The surface covered by this minibinder runs across two helices and the short strand between them, on a response regulator receiver protein from Turneriella parva. Leucines, alanines and a phenylalanine give it a nonpolar middle, with acidic and basic side chains around the edges.

Target sequence: MIVHGYRSSFMRPVHLVGEKHVTALAKPQGEPMKLMIVDDSSIMRKAIEKYLAGAGIEIVGTAGDGKQAVELFKTTLPDVVTLDITMPEMDGLQCLEELLKIKPDVKVMVVSALKDEATALEALKKGARSFLGKPFTPESIKEAFDQVVAD

Starting binder, 68 residues: MSEASLRRIYASMREYLRQQGMDPAADIAEFDRGFAEIMASDESVERKFRRLIRLFRRFRRILERKRQ

Structure prediction before any mutation:
Amino acid sequence: MIVHGYRSSFMRPVHLVGEKHVTALAKPQGEPMKLMIVDDSSIMRKAIEKYLAGAGIEIVGTAGDGKQAVELFKTTLPDVVTLDITMPEMDGLQCLEELLKIKPDVKVMVVSALKDEATALEALKKGARSFLGKPFTPESIKEAFDQVVAD
Amino acid sequence: MSEASLRRIYASMREYLRQQGMDPAADIAEFDRGFAEIMASDESVERKFRRLIRLFRRFRRILERKRQ
């Protein structure tokens, strides 16, 4: 899936490019997609950074809790946020709502430690663009990210 | 995640759209057809779920435009 528009090796070209050589860079040239990562696990934050690195993505910050996330969001105004809604001591759904109030077009990808279908549905009803269960693979989060960006 | 989980999520999405005033004879029926197409595919449950999310978002946008 992720490779349909970027399988430059399948396209010609390249020339990698015709007009749409790298759809991982959905934005016009010269402006990377700004990503913020919210998860209370430093290991998970680093994993997500690693998995999503290098596709015209600028990681503008990471946050370990929702209050920190909201404050960082106000100054960085990212295009995409990965948000762990199962962080302890934090209502992740409240954080989701706060981010969307600040920037209604932000694309929030929700992650959850688990088979929490009710919480997933609430996130989607509140405007989350994606839901991804932990554990995830590099491929699954990349596919979800590319789909969210291309939409 | 399982296909049973997808069906439960779909049912809840459908009820949400209805509660928000979406036309059952036109738009809800089209949402149902979209879900049926997704479930008929041979894709993984994760890809089906991502498609369901995109489908749901499309119909939420229809609701938002009608409230203009």

Every structure and effect here was computed rather than measured, with candidates compared by a prediction model's score for the interface. Each candidate was made from the best design so far, its parent. At the start, the binder's first helix lay along target Glu117, Leu121 and Lys125, while its third reached from target Leu124 across the strand to Glu143 and Gln147.

The first candidate, S5A, ranked level with the parent. Ser5, in the binder's first helix, had hydrogen-bonded to target Glu117, which alanine only grazed. Elsewhere, binder Arg60 gained a hydrogen bond to the backbone of target Leu124. The serine's bond seemed dispensable, but the change was not kept.

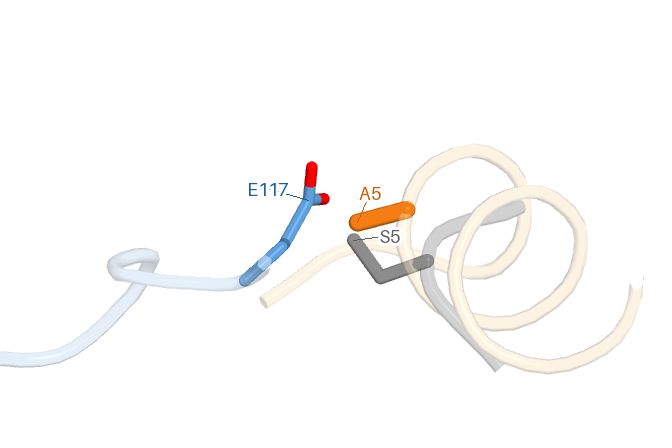
S5A beside target Glu117, with the old side chain in gray, the new one in orange and target residues in blue. These views use one predicted model apiece and draw its polar contacts as dashes; the discussion ignores those that don't recur across predictions.

I9N with F56M ranked lower. Binder Ile9 had made no consistent contact, whereas Phe56, in the third helix, had rested on target Leu124 and Lys125. Losing that broad ring may have been costly, but the candidate could not be placed reliably, and the two changes could not be separated.

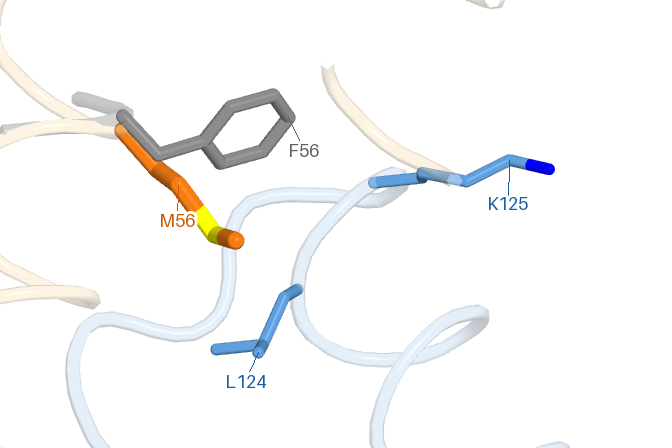
F56M near target Leu124 and Lys125, with the candidate laid onto the parent's pose.

Predicted affinity fell with R47D and R57E, two charge reversals in the third helix. Binder Arg47 had formed a salt bridge with target Glu143, which aspartate would tend to repel. Binder Arg57 had sat against the like-charged target Arg129, so glutamate might have suited that spot. Any such benefit went unseen, and the new binding geometry was uncertain.

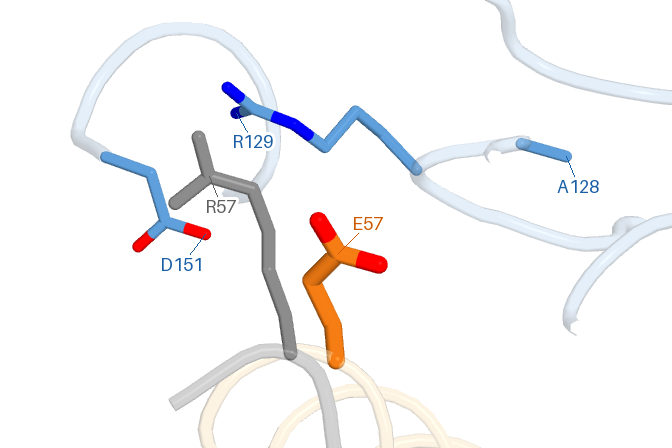
R57E with target Ala128, Arg129 and Asp151.

The pair S5N and R54N was inferior by the score. In the parent, Ser5 had bonded to target Glu117 and Arg54 had leaned on target Gln147. Asparagine may have been too short to stand in for the arginine, though there was no dependable model of the complex to show it.

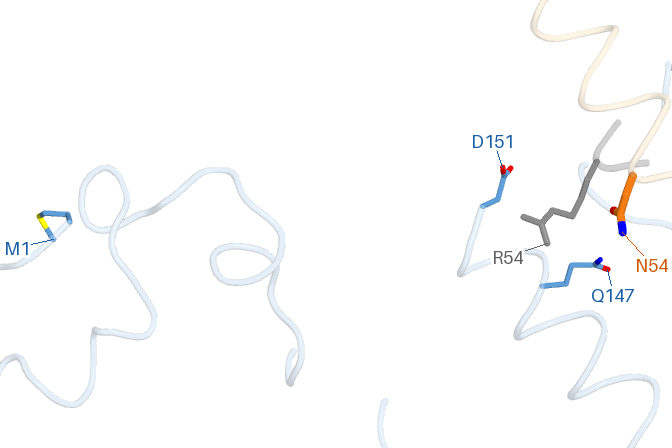
R54N with target Met1, Gln147 and Asp151.

I9F was predicted to strengthen binding and became the parent. Where isoleucine had found no lasting partner, phenylalanine reached from the first helix to target Leu114, Glu117 and Ala120. As the only change, it earned the credit, probably because its larger ring covered nonpolar surface that isoleucine could not reach.

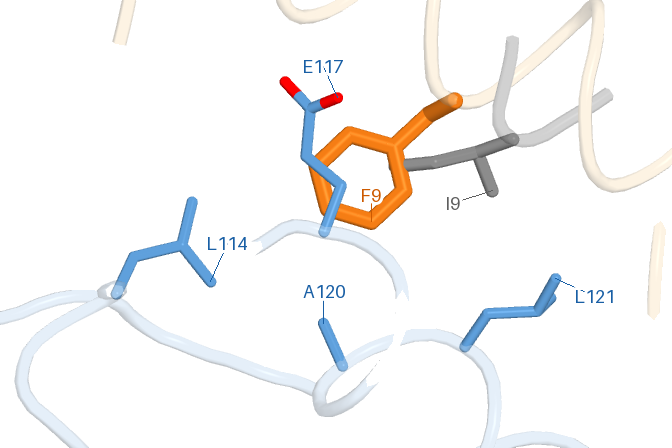
I9F among target Leu114, Glu117, Ala120 and Leu121.

With S5G, S12R, E46N and F49I together, predicted affinity rose sharply, and all four were carried forward. Binder Ser12 had only brushed target Leu121, but arginine lay against target Glu117 and Ala118, bringing positive charge to an acidic edge. Binder Gly5 and Asn46 made only faint contact, and Ile49 touched target Phe131 less than phenylalanine had. Meanwhile, binder Phe9 extended to target Leu124, and binder Arg60 bonded to that leucine's backbone. The arginine's reach may have helped, as may removing a negative charge near target Glu143, but no single change could be credited.

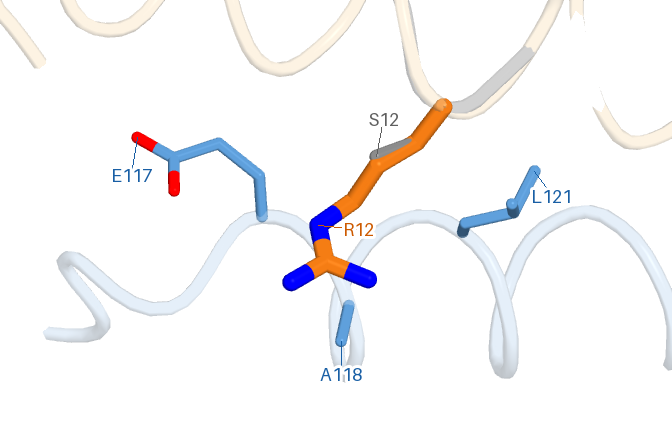
S12R with target Glu117, Ala118 and Leu121, with the old binder laid onto the new pose.

F9Y plus R12M ranked far lower. Binder Phe9 had been nestled among target Glu117, Ala120, Leu121 and Leu124, with binder Arg12 alongside on Glu117 and Ala118. The new complex was too uncertain to read. Plausibly, tyrosine's hydroxyl was unwelcome in a largely nonpolar site, or the arginine's charge was missed.

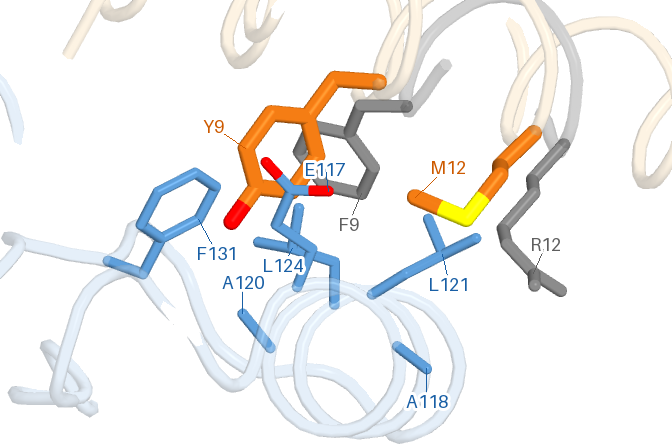
F9Y and R12M with target Glu117, Ala118, Ala120, Leu121, Leu124 and Phe131.

R50Q with R65A was expected to enhance affinity, and both joined the parent. Binder Arg50 had formed a salt bridge with target Glu143. Glutamine instead hydrogen-bonded to target Ser130 and the backbone of Phe131, while resting against Ala144 and Gln147. Binder Asn46 also gained hydrogen bonds to target Glu143 and the backbone of Ser140. An amide can both donate and accept hydrogen bonds, which suits an exposed strand. Binder position 65 had no regular contact before or after, so R50Q was the likelier cause, though it was not tested alone.

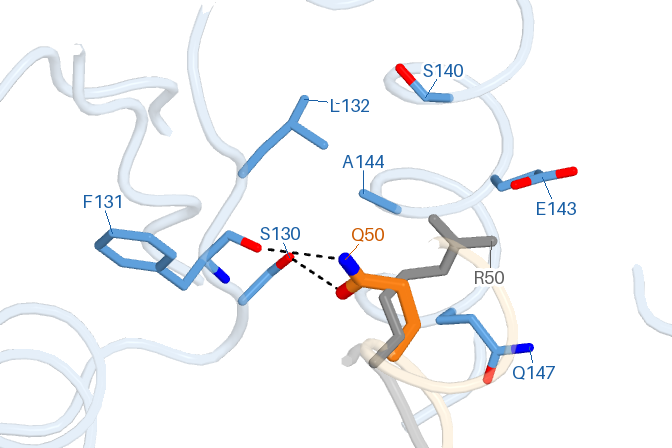
R50Q amid target Ser130, Phe131, Glu143, Ala144 and Gln147.

Predicted affinity fell steeply with R8L, F9Y, R57K and R61V. Leucine could not keep binder Arg8's salt bridge to target Glu117, and tyrosine again added a hydroxyl to the ring at position 9. Binder Arg57 had paired with target Asp151, which Arg61 only skimmed. With no trustworthy placement, the loss could not be divided among the changes.

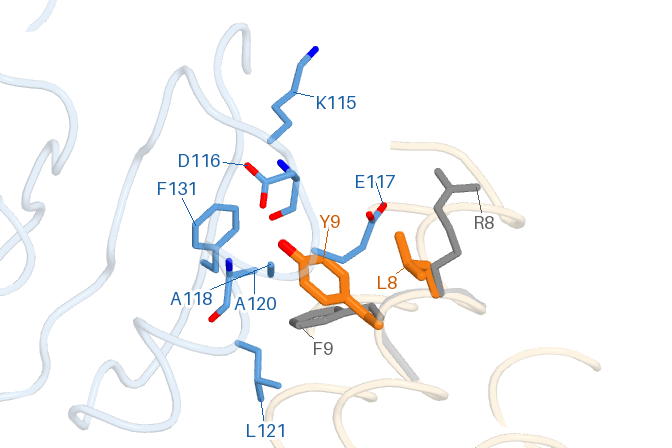
F9Y and R8L near target Glu117, Ala120 and Leu121, with the candidate laid onto the parent's pose.

G21A left predicted affinity essentially unchanged and was not adopted. This binder loop position made no sustained contact with the target as either glycine or alanine.

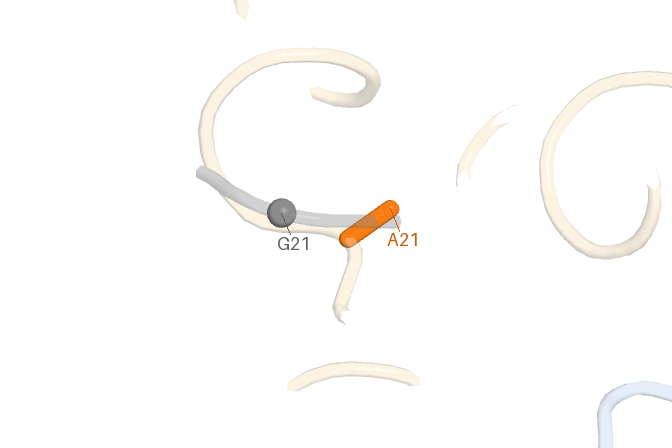
G21A, with the old binder laid onto the new pose and no target residue close enough to draw.

A26E with R61A ranked about the same, so the parent stayed. Binder position 26, in a loop, remained out of contact. Trimming Arg61 removed a glancing touch on target Asp151, while binder Arg54 gained a hydrogen bond to the backbone of target Gln147. Neither replaced side chain appeared to matter much.

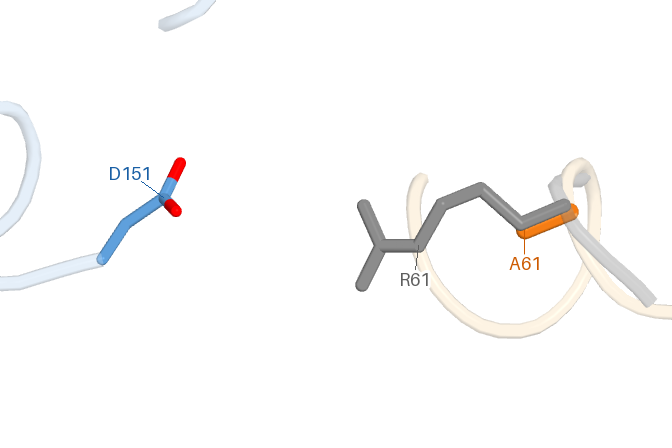
R61A beside target Asp151.

I49Q was comparable to the parent by the score and was not retained. Binder Ile49 had lightly touched target Phe131, and glutamine hydrogen-bonded to that residue's backbone. A new bond need not be a net gain, perhaps because polar groups must give up bonds to water to form it.

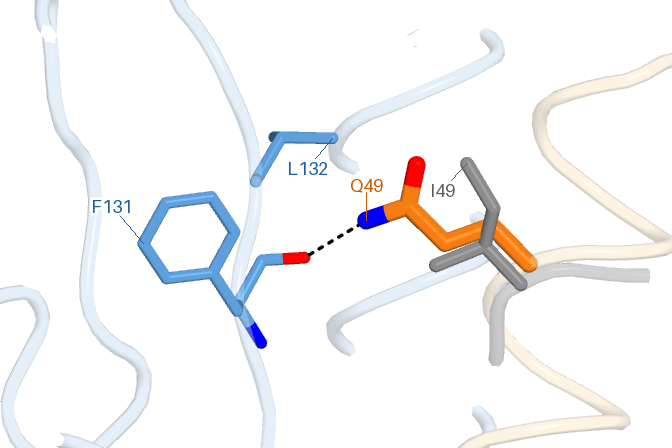
I49Q with target Phe131 and Leu132.

The combination M13Y, I53V, R54Q and R57Y was predicted to weaken binding greatly. Some contacts grew: binder Tyr13 settled on target Leu121, Leu124 and Lys125, and Gln54 bonded to the backbone of target Arg129. However, the smaller Val53 no longer reached target Phe131, and Tyr57 gave up the salt bridge to target Asp151. Binder Arg12 also slid from target Glu117 and Ala118 to Leu121, and Asn46 lost its bond to target Ser140. These scattered losses apparently outweighed the additions.

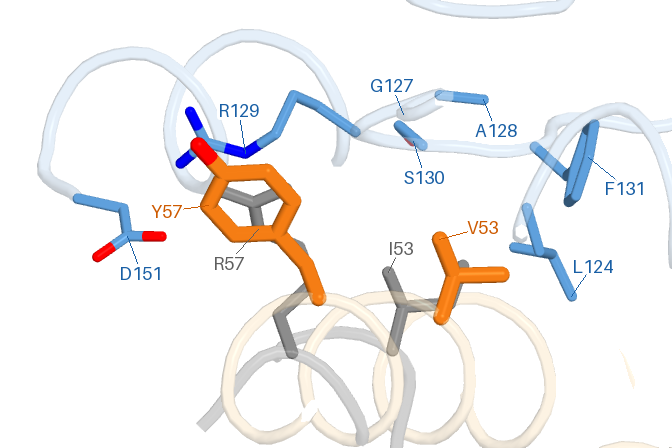
I53V and R57Y with target Leu124, Arg129, Ser130, Phe131 and Asp151.

A candidate carrying F9N, Y16L, I53Q and R57L was far inferior by the score. Binder Phe9 and Ile53 had both pressed on target Leu124, and both became polar. Binder Tyr16 had lain against target Lys125, and Arg57 had paired with target Asp151. Stripping the nonpolar middle was a plausible cause, but no reliable arrangement emerged to confirm it.

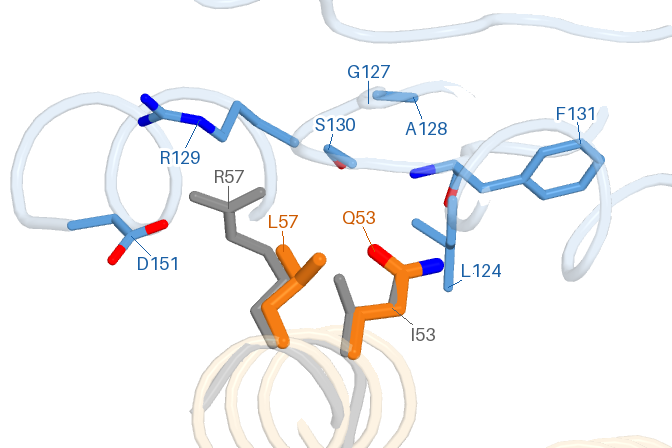
I53Q and R57L near target Leu124, Arg129, Phe131 and Asp151, with the candidate laid onto the parent's pose.

F9M alone was expected to reduce affinity. Methionine kept the contact with target Glu117 but lost Ala120, Leu121 and Leu124. Being nonpolar was evidently not enough here, and a thin, flexible chain seemed a poor substitute for a flat ring.

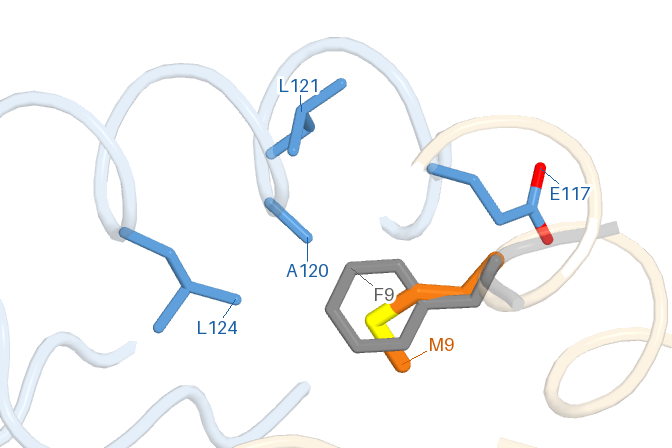
F9M with target Glu117, Ala120, Leu121 and Leu124.

F9Y paired with Y16R ranked much lower. Binder Tyr9 kept target Glu117 and Leu121 but exchanged Ala120 and Leu124 for Phe131. Binder Arg16 lay on target Leu121 instead of Lys125, possibly repelled by the lysine. Other binder residues gained contacts with target Leu121 and Phe131, but Arg12 lost target Ala118 and Asn46 lost its hydrogen bonds. Tyrosine at position 9 had again accompanied a large drop, though always alongside other changes.

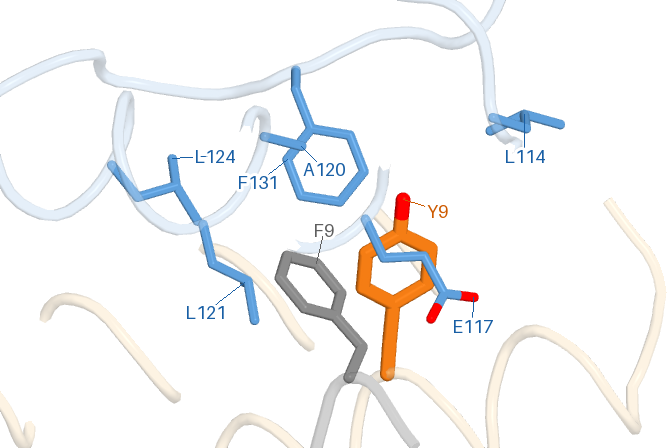
F9Y among target Leu114, Glu117, Ala120, Leu121, Leu124 and Phe131.

With G5S, F9V, R12V and M13T, all in the first helix, predicted affinity fell a long way. Binder Gly5 and Met13 had made only marginal contact, while Phe9 and Arg12 had covered the target helix from Glu117 to Leu124. Short valines probably could not span that surface, although the candidate's position was unresolved.

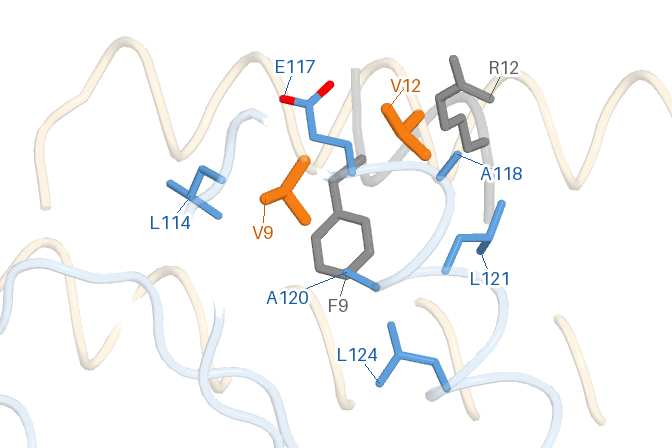
F9V and R12V with target Leu114, Glu117, Ala118, Ala120, Leu121 and Leu124.

N46D ranked on a par with the parent and was not kept. Aspartate still rested on target Ser140 but lacked asparagine's hydrogen bonds to that residue's backbone and to target Glu143. The contacts did not explain why losing those bonds, and adding negative charge, made so little difference.

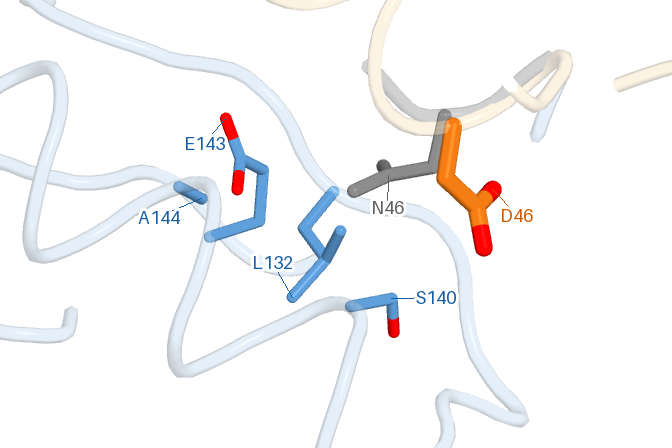
N46D with target Leu132, Ser140, Glu143 and Ala144.

The best design overall was the eighth candidate, which carried S5G, I9F, S12R, E46N, F49I, R50Q and R65A. It ranked far higher than the start, and its interface was predicted with confidence.

Final sequence: MSEAGLRRFYARMREYLRQQGMDPAADIAEFDRGFAEIMASDESVNRKIQRLIRLFRRFRRILEAKRQ

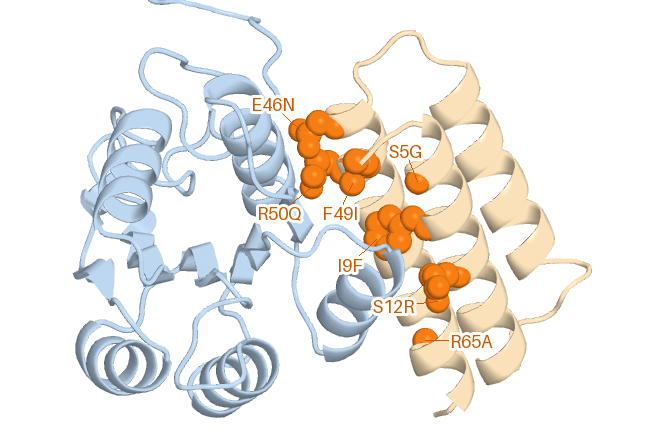
The whole final complex, with the target in pale blue, the binder in pale orange and side chains that differ from the start as orange spheres.

The predictions favored a nonpolar center, most clearly a phenylalanine at binder position 9 against target Ala120, Leu121 and Leu124. Binder Ile53 and Phe56 completed that center around target Leu124. Beside it, they favored a glutamine at position 50, bonding to the target strand at Ser130 and Phe131. The rim used long side chains: binder Arg8 and Arg12 at target Glu117, Arg57 at target Asp151, Arg54 at target Gln147, and Tyr16 and Arg60 at target Lys125. Apart from position 9, these preferences rested on grouped changes or contacts alone.

Binder positions 5, 21, 26, 46, 49 and 61 each accepted a substitution with little predicted effect, even where a hydrogen bond came or went. The predictions argued against replacing Phe9, even with methionine and probably with tyrosine, and against combinations that shrank the central side chains, made them polar or removed the arginines facing the target's acidic edges.